The binder covers a surface of helices and an adjoining strand on a type II toxin-antitoxin system RelE/ParE family toxin from Salinarimonas, possibly one domain of the protein.

Target: MPARLRIAPAAARDLDKVRLWLRQPGSGRQASLALRNIAAAIADLASAPFRWPESVDHPRRRVRIVRGHTIVYRVEPDDPLLPAEETRVIVLRVFQPRQNRVLG

Starting nanobody: QVQLVESGGGLVQAGGSLRLSCAASGSILIILTAGWYRQAPGKQREVVATSAVDGSTNYADSVKGRFTISRDNDKNTVDLQMNNLKPEDTADYYCRARILRRAGGDEDYWGQGTQVTVSS

The predicted pose of the binder on its target:
Amino acid sequence: MPARLRIAPAAARDLDKVRLWLRQPGSGRQASLALRNIAAAIADLASAPFRWPESVDHPRRRVRIVRGHTIVYRVEPDDPLLPAEETRVIVLRVFQPRQNRVLG
Amino acid sequence: QVQLVESGGGLVQAGGSLRLSCAASGSILIILTAGWYRQAPGKQREVVATSAVDGSTNYADSVKGRFTISRDNDKNTVDLQMNNLKPEDTADYYCRARILRRAGGDEDYWGQGTQVTVSS
Repeated sequence: MPARLRIAPAAARDLDKVRLWLRQPGSGRQASLALRNIAAAIADLASAPFRWPESVDHPRRRVRIVRGHTIVYRVEPDDPLLPAEETRVIVLRVFQPRQNRVLG
Repeated sequence: QVQLVESGGGLVQAGGSLRLSCAASGSILIILTAGWYRQAPGKQREVVATSAVDGSTNYADSVKGRFTISRDNDKNTVDLQMNNLKPEDTADYYCRARILRRAGGDEDYWGQGTQVTVSS
């Protein structure tokens, strides 16, 4: 029933940065929770490919925010009338939270 | 290529403990769902414990309170701590995981199995 998942190379590298965070002293619990929430969010994209909105700047890209991380993805075919199992979700980026916003 | 390799099986007396470990290797990005299954001789394979991607866990009624599933997303391992073992826990134990690969997307994988024998 869910869509098939694919990961673009840039998104794989983004997720590698989250894993590096896990290895830093004192951050493992928060990084582990973040990775879990991101993984769950990616799985949800497969179940509901068209639920989250298109980017204003990039109409064929969709954006979901989870614990401050921004997941950018697209759906092939980009036809909201199709059931999920007839589509493929391609995760394009996973941006880190804006830590600077907390300081400013 | 992704592989799941189980370890930790063996012979143990009733009341004892064993820890099974499932290590995923290869071009792995994320383990999505994972679980432990078992099959006793002449019986169908049954679910023992599952770890959903959101952190929730489920257990077969026969093992609740005795078995604990856990995962390590950094090491890509899924472990099953088995306490207060009983002879009816004797079976081949298999790891299963849905894995998001770096290339090729998501796929389900099974390990080769590890034997647990619980003697009286």

All structures and outcomes here are computed, by modelling each complex and scoring its interface, rather than measured. Numbering is sequential along each chain. Mutations are always in the nanobody, whose binding loops are CDR1, CDR2 and CDR3.

## Step 1

Q: What does A103M in CDR3 do?

A: It ranks worse than the start. Binder Ala103 has no steady contact, and the methionine variant cannot be placed reliably, so contacts leave the loss unexplained.

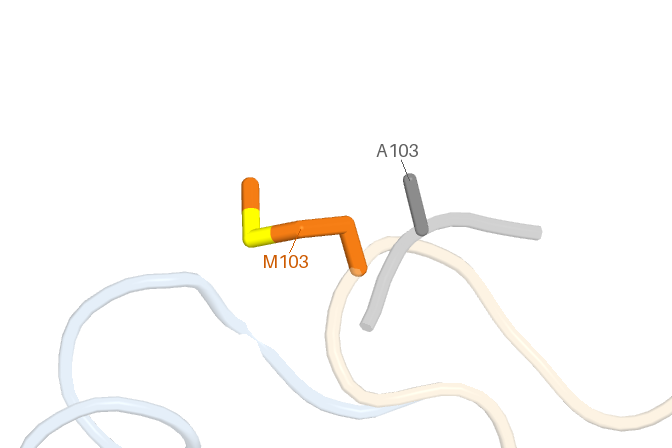
A103M, with the old side chain gray and the new orange; target residues, blue in other close-ups, are too distant to appear. Dashes in these pictures mark polar contacts in a single prediction; a bond that most other predictions lack is treated as absent in the text.

## Step 2

Q: How does I30Y in CDR1 fare?

A: Predicted affinity decreases. Binder Ile30 rests against target Ala39 on a helix. With tyrosine the binding position is uncertain, perhaps because the ring is too bulky.

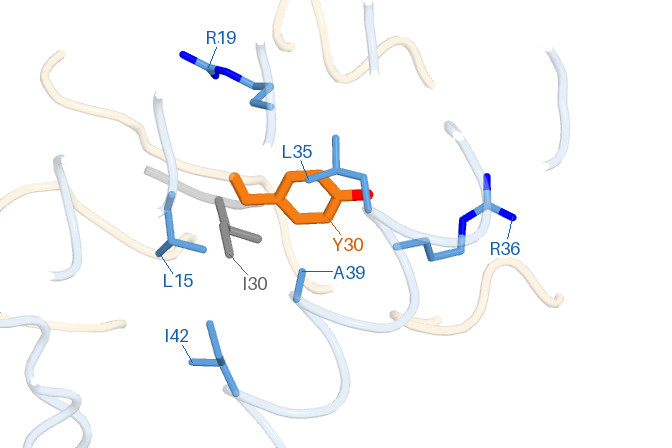
I30Y near target Leu35, Ala39 and Ile42.

## Step 3

Q: What follows from R102N in CDR3?

A: Predicted affinity is far higher, and R102N is kept. Binder Arg102 forms a salt bridge with target Asp16, whereas Asn102 lies against target Arg19 and hydrogen-bonds to it. A neutral amide plausibly suits that positive neighbour better. The binder shifts: its Leu29, Ile30 and Leu32 gain contacts with target Ala39, Ala43 and Leu5, respectively, while its Val53 leaves target Ala39 and Ala40.

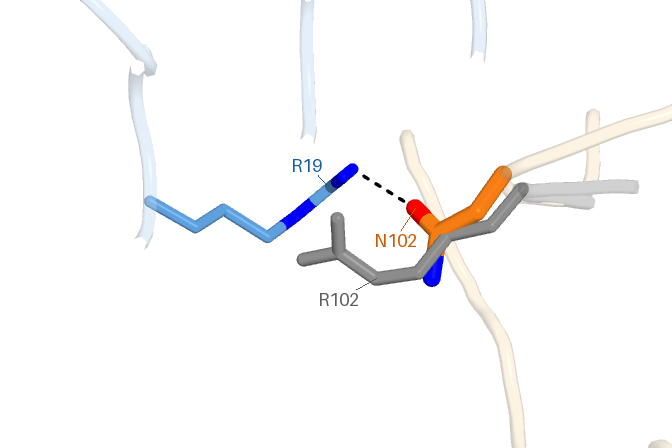
R102N beside target Arg19, with the old binder overlaid on the new pose.

## Step 4

Q: How does L29I+N102Y, in CDR1 and CDR3, compare?

A: It ranks far worse than the best design so far. Binder Leu29 touches target Ile7, Leu15 and Ala39, but the differently branched isoleucine retains only Ile7. Binder Tyr102 meets target Leu15 and Arg19 without asparagine's hydrogen bond. A backbone bond to target Ile7 also disappears. Either mutation could be responsible.

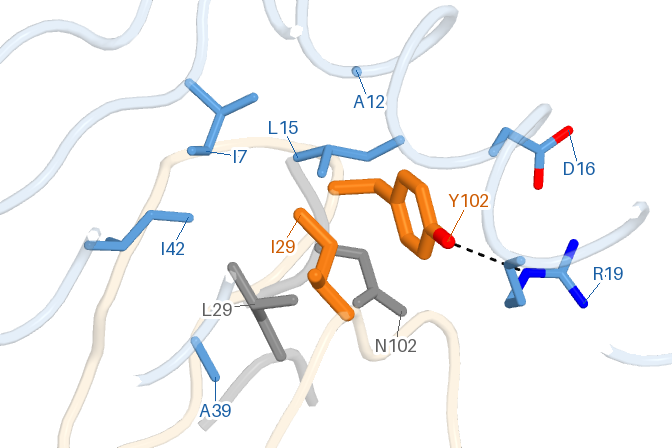
L29I+N102Y among target Ile7, Leu15, Arg19 and Ala39.

## Step 5

Q: What about D54T+N102G, in CDR2 and CDR3?

A: The pair is expected to hurt greatly. No dependable binding position emerges. Binder Asp54 has no steady partner, so removing the amide that bonds to target Arg19 is the likelier cause.

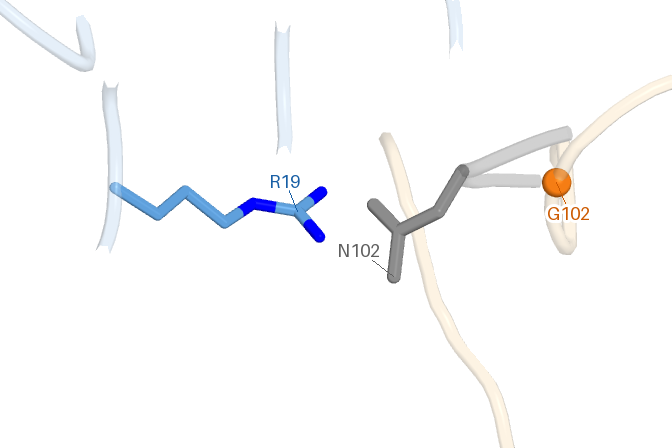
N102G beside target Arg19.

## Step 6

Q: What does G104M+D106Q in CDR3 do?

A: Predicted affinity decreases sharply. Binder Gly104 and Asp106 pair their backbones with target Ile7 and Leu5, and the aspartate forms a salt bridge with target Arg4. The variant has no reliable placement. Added bulk, lost charge or both may disrupt this pairing along the strand.

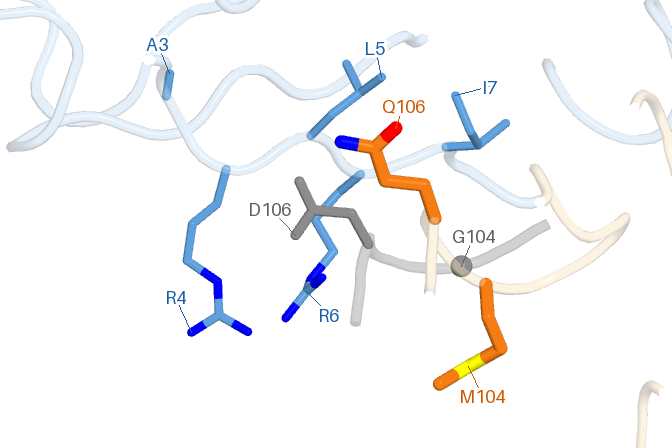
G104M+D106Q along target Ala3 to Ile7.

## Step 7

Q: How does the CDR3 charge reversal R98E fare?

A: It is inferior by the score. Binder Arg98 lies against target Arg4 despite their like charges. Glu98 instead forms a salt bridge with target Arg19 in a different binding arrangement, which apparently does not compensate for leaving the old one.

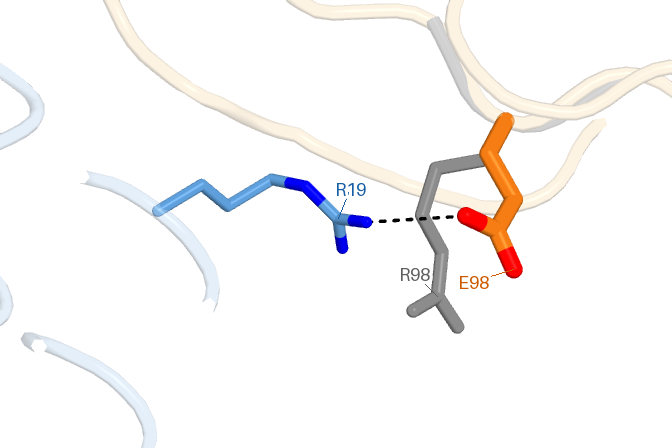
R98E beside target Arg19, with the old binder overlaid on the new pose.

## Step 8

Q: What happens with L100F+G105Y in CDR3?

A: Predicted affinity is much lower. Binder Leu100 nestles against target Leu5 and Ile7, while Phe100 meets target Leu15, Leu35 and Ala39 as the binder shifts and sheds CDR1 contacts. Binder Gly105 grazes the strand, but Tyr105 finds no steady partner. One or both rings may be too large for the original fit.

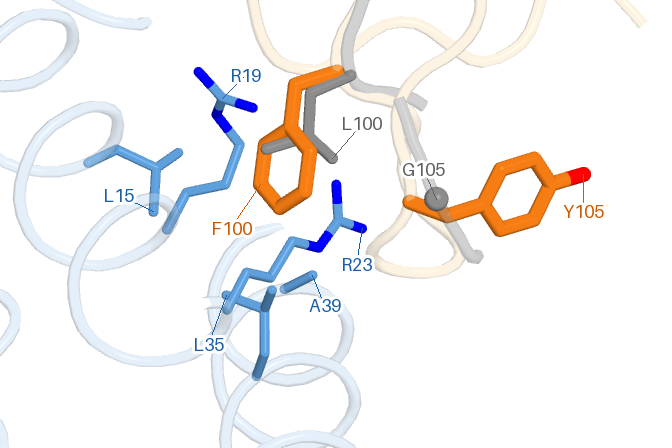
L100F+G105Y near target Leu15, Leu35 and Ala39, with the old binder overlaid on the new pose.

## Step 9

Q: What does N102G do alone?

A: It ranks far worse, even without the D54T of step 5. The side-chain bond to target Arg19 is gone, and the binder shifts so that its Gly102 bonds to the backbone of target Ala40. This suggests that asparagine helps position CDR3.

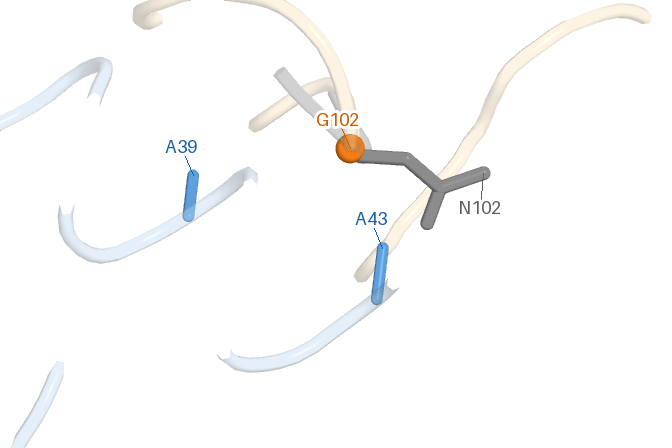
N102G near target Ala39 and Ala43, with the old binder overlaid on the new pose.

## Step 10

Q: How does L100F+G104L in CDR3 compare?

A: It is far inferior by the score. Both original residues engage target Ile7, the leucine through its side chain and the glycine through its backbone. The variant cannot be positioned with confidence, possibly because the larger side chains crowd the strand.

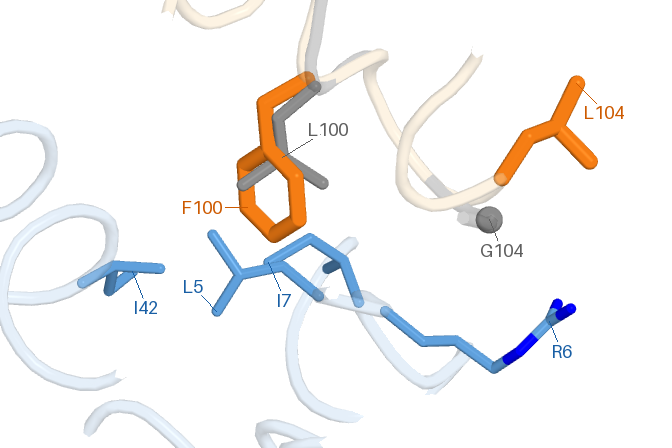
L100F+G104L near target Leu5, Arg6, Ile7 and Ile42, with the variant overlaid on the earlier pose.

## Step 11

Q: What about A103M+G105A in CDR3?

A: Predicted affinity increases, and both mutations are kept. Binder Ala103 only brushes target Ile7 and Ala12, whereas the longer, nonpolar Met103 settles against target Pro9 and Ala12. Binder Ala105, like glycine, skims target Leu5 and Arg6, though it may stiffen the loop. Since A103M alone ranks worse in step 1, any benefit from it probably depends on R102N, G105A or both.

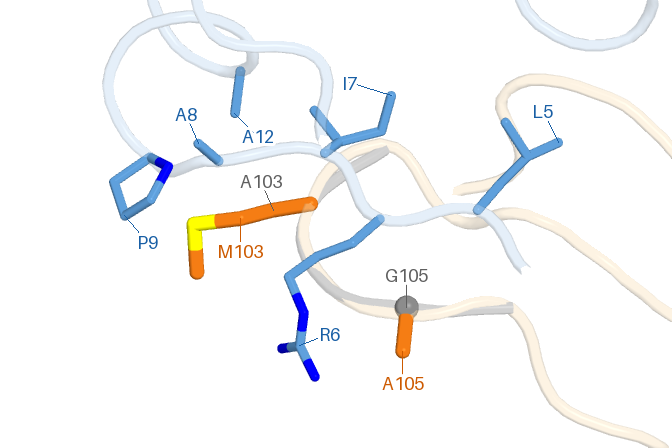
A103M+G105A near target Leu5, Arg6, Pro9 and Ala12.

## Step 12

Q: What follows from L100P in CDR3?

A: It is expected to hurt considerably, and the binding position becomes uncertain. Proline lacks leucine's reach toward target Leu5 and Ile7 and also constrains the backbone, and either effect could explain the loss.

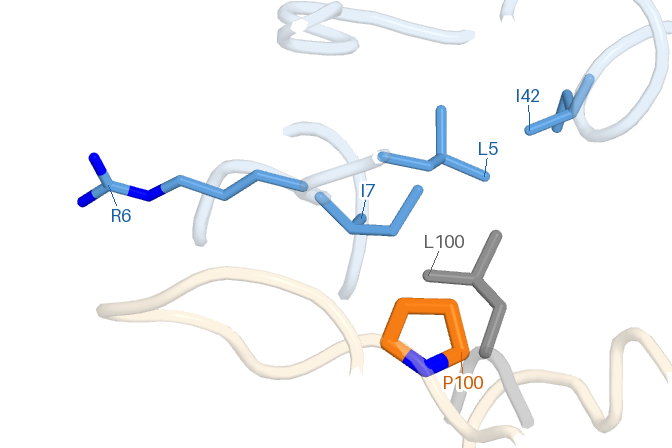
L100P near target Leu5, Arg6, Ile7 and Ile42.

## Step 13

Q: How does R101T+A105G in CDR3 fare?

A: It ranks worse. The binder sits differently, its residue 101 trading a faint contact with target Ile7 for one with target Ala39, and its residue 105 leaving the strand. Such light contacts do not explain the result.

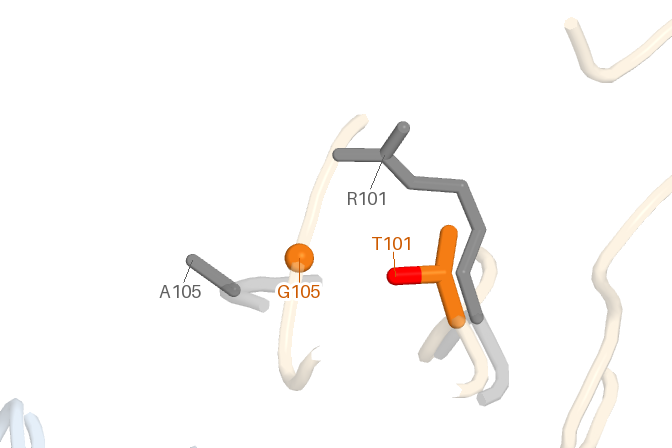
R101T+A105G, with the old binder overlaid on the new pose and no target residue near enough to draw.

## Step 14

Q: What does V53Y in CDR2 do?

A: Predicted affinity is essentially unchanged, so valine stays. Binder Val53 contacts target Ala43, and the larger tyrosine also covers target Ala40, with no evident benefit.

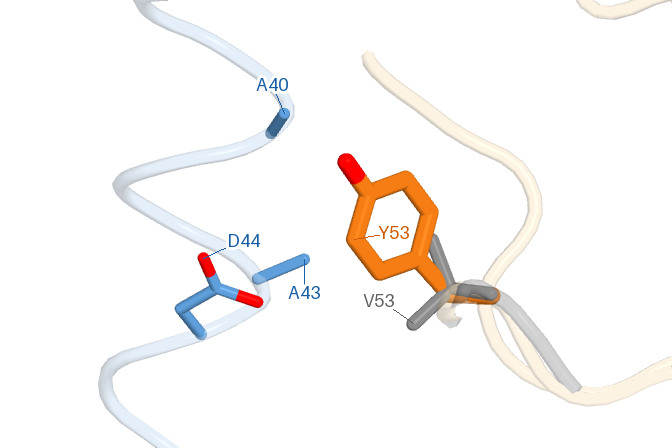
V53Y near target Ala40, Ala43 and Asp44.

## Step 15

Q: What happens with R98I+E107P in CDR3?

A: Predicted affinity is far lower. Binder Arg98 and, faintly, Glu107 touch target Arg4. In a rearranged complex, binder Ile98 meets target Arg19, and binder Pro107 meets target Leu35 and Arg36. The original residues may help shape the loop, but their effects are not separated.

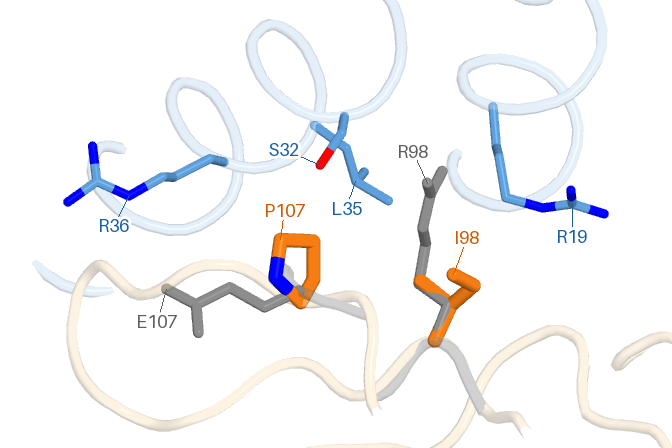
R98I+E107P near target Arg19, Leu35 and Arg36, with the old binder overlaid on the new pose.

## Step 16

Q: How does R98W+A105D in CDR3 compare?

A: It ranks much worse. The binder adopts another orientation, and both positions leave the strand: the tryptophan merely grazes target Arg19, and the aspartate target Arg23. Every variant replacing binder Arg98 binds differently in the models, suggesting that it supports the arrangement.

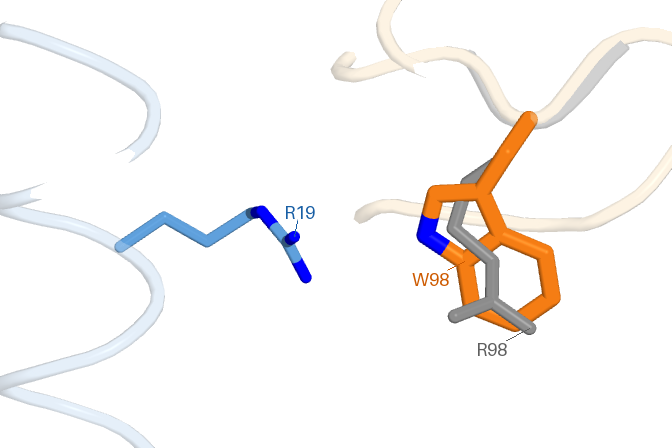
R98W beside target Arg19, with the old binder overlaid on the new pose.

## Step 17

Q: What about V53Y+D54N in CDR2?

A: The pair is superior by the score and is kept. Where valine touches only target Ala43, binder Tyr53 covers target Ala40, Ala43 and Asp44, hydrogen-bonding to that aspartate's side chain and backbone. Binder Ile30 loses target Ala43. Given step 14, D54N makes the difference alongside tyrosine, although position 54 has no steady contact before or after. Removing its negative charge may ease the loop's approach to target Asp44.

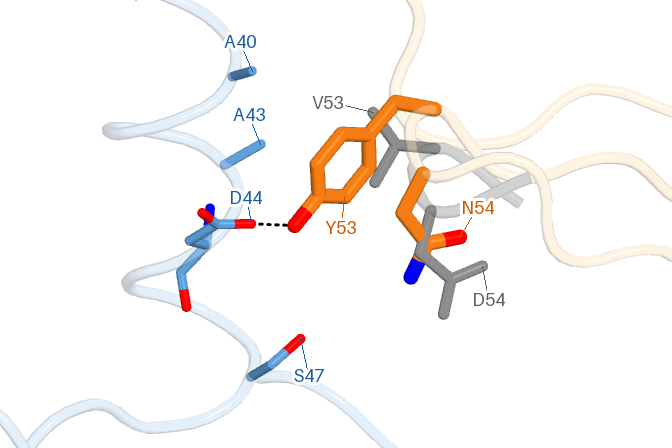
V53Y+D54N near target Ala40, Ala43, Asp44 and Ser47.

## What the predictions favor

The best design overall carries V53Y+D54N+R102N+A103M+G105A. It ranks far better than the start, and its interface is predicted with confidence.

Final nanobody: QVQLVESGGGLVQAGGSLRLSCAASGSILIILTAGWYRQAPGKQREVVATSAYNGSTNYADSVKGRFTISRDNDKNTVDLQMNNLKPEDTADYYCRARILRNMGADEDYWGQGTQVTVSS

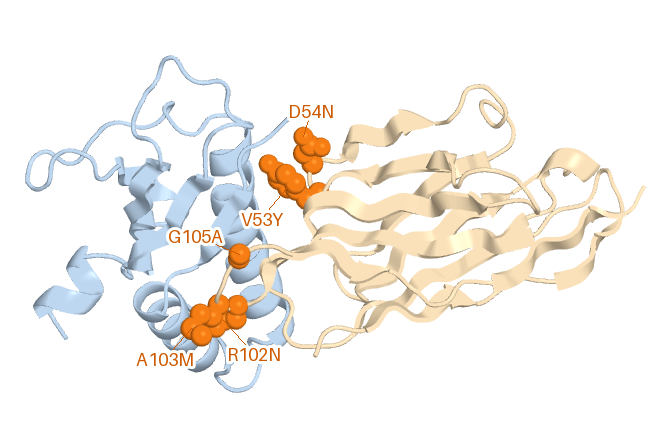
The final complex, with the target pale blue, the binder pale orange and side chains that differ from the start as orange spheres.

Along the target's strand, the predictions favor a close-fitting CDR3: Gly104 and Asp106 for backbone pairing, the aspartate's charge for target Arg4, and a leucine at 100 for target Leu5 and Ile7. Nearby, they favor a small neutral amide at binder position 102 for target Arg19, and methionine at 103, together with alanine at 105, to cover target Pro9 and Ala12.

The binder's aliphatic Leu29, Ile30 and Leu32 cover the nonpolar patch spanning strand and helices, and its framework Asp74 pairs with target Arg36. Binder Tyr53 is favored against target Asp44 when asparagine follows it.

The predictions argue against replacing binder Arg98 merely because it faces a like charge, and against tyrosine at 30, proline at 100 or glycine at 102. Bulky residues at binder positions 100, 104 and 105 also look unfavorable, though that evidence comes only from paired mutations.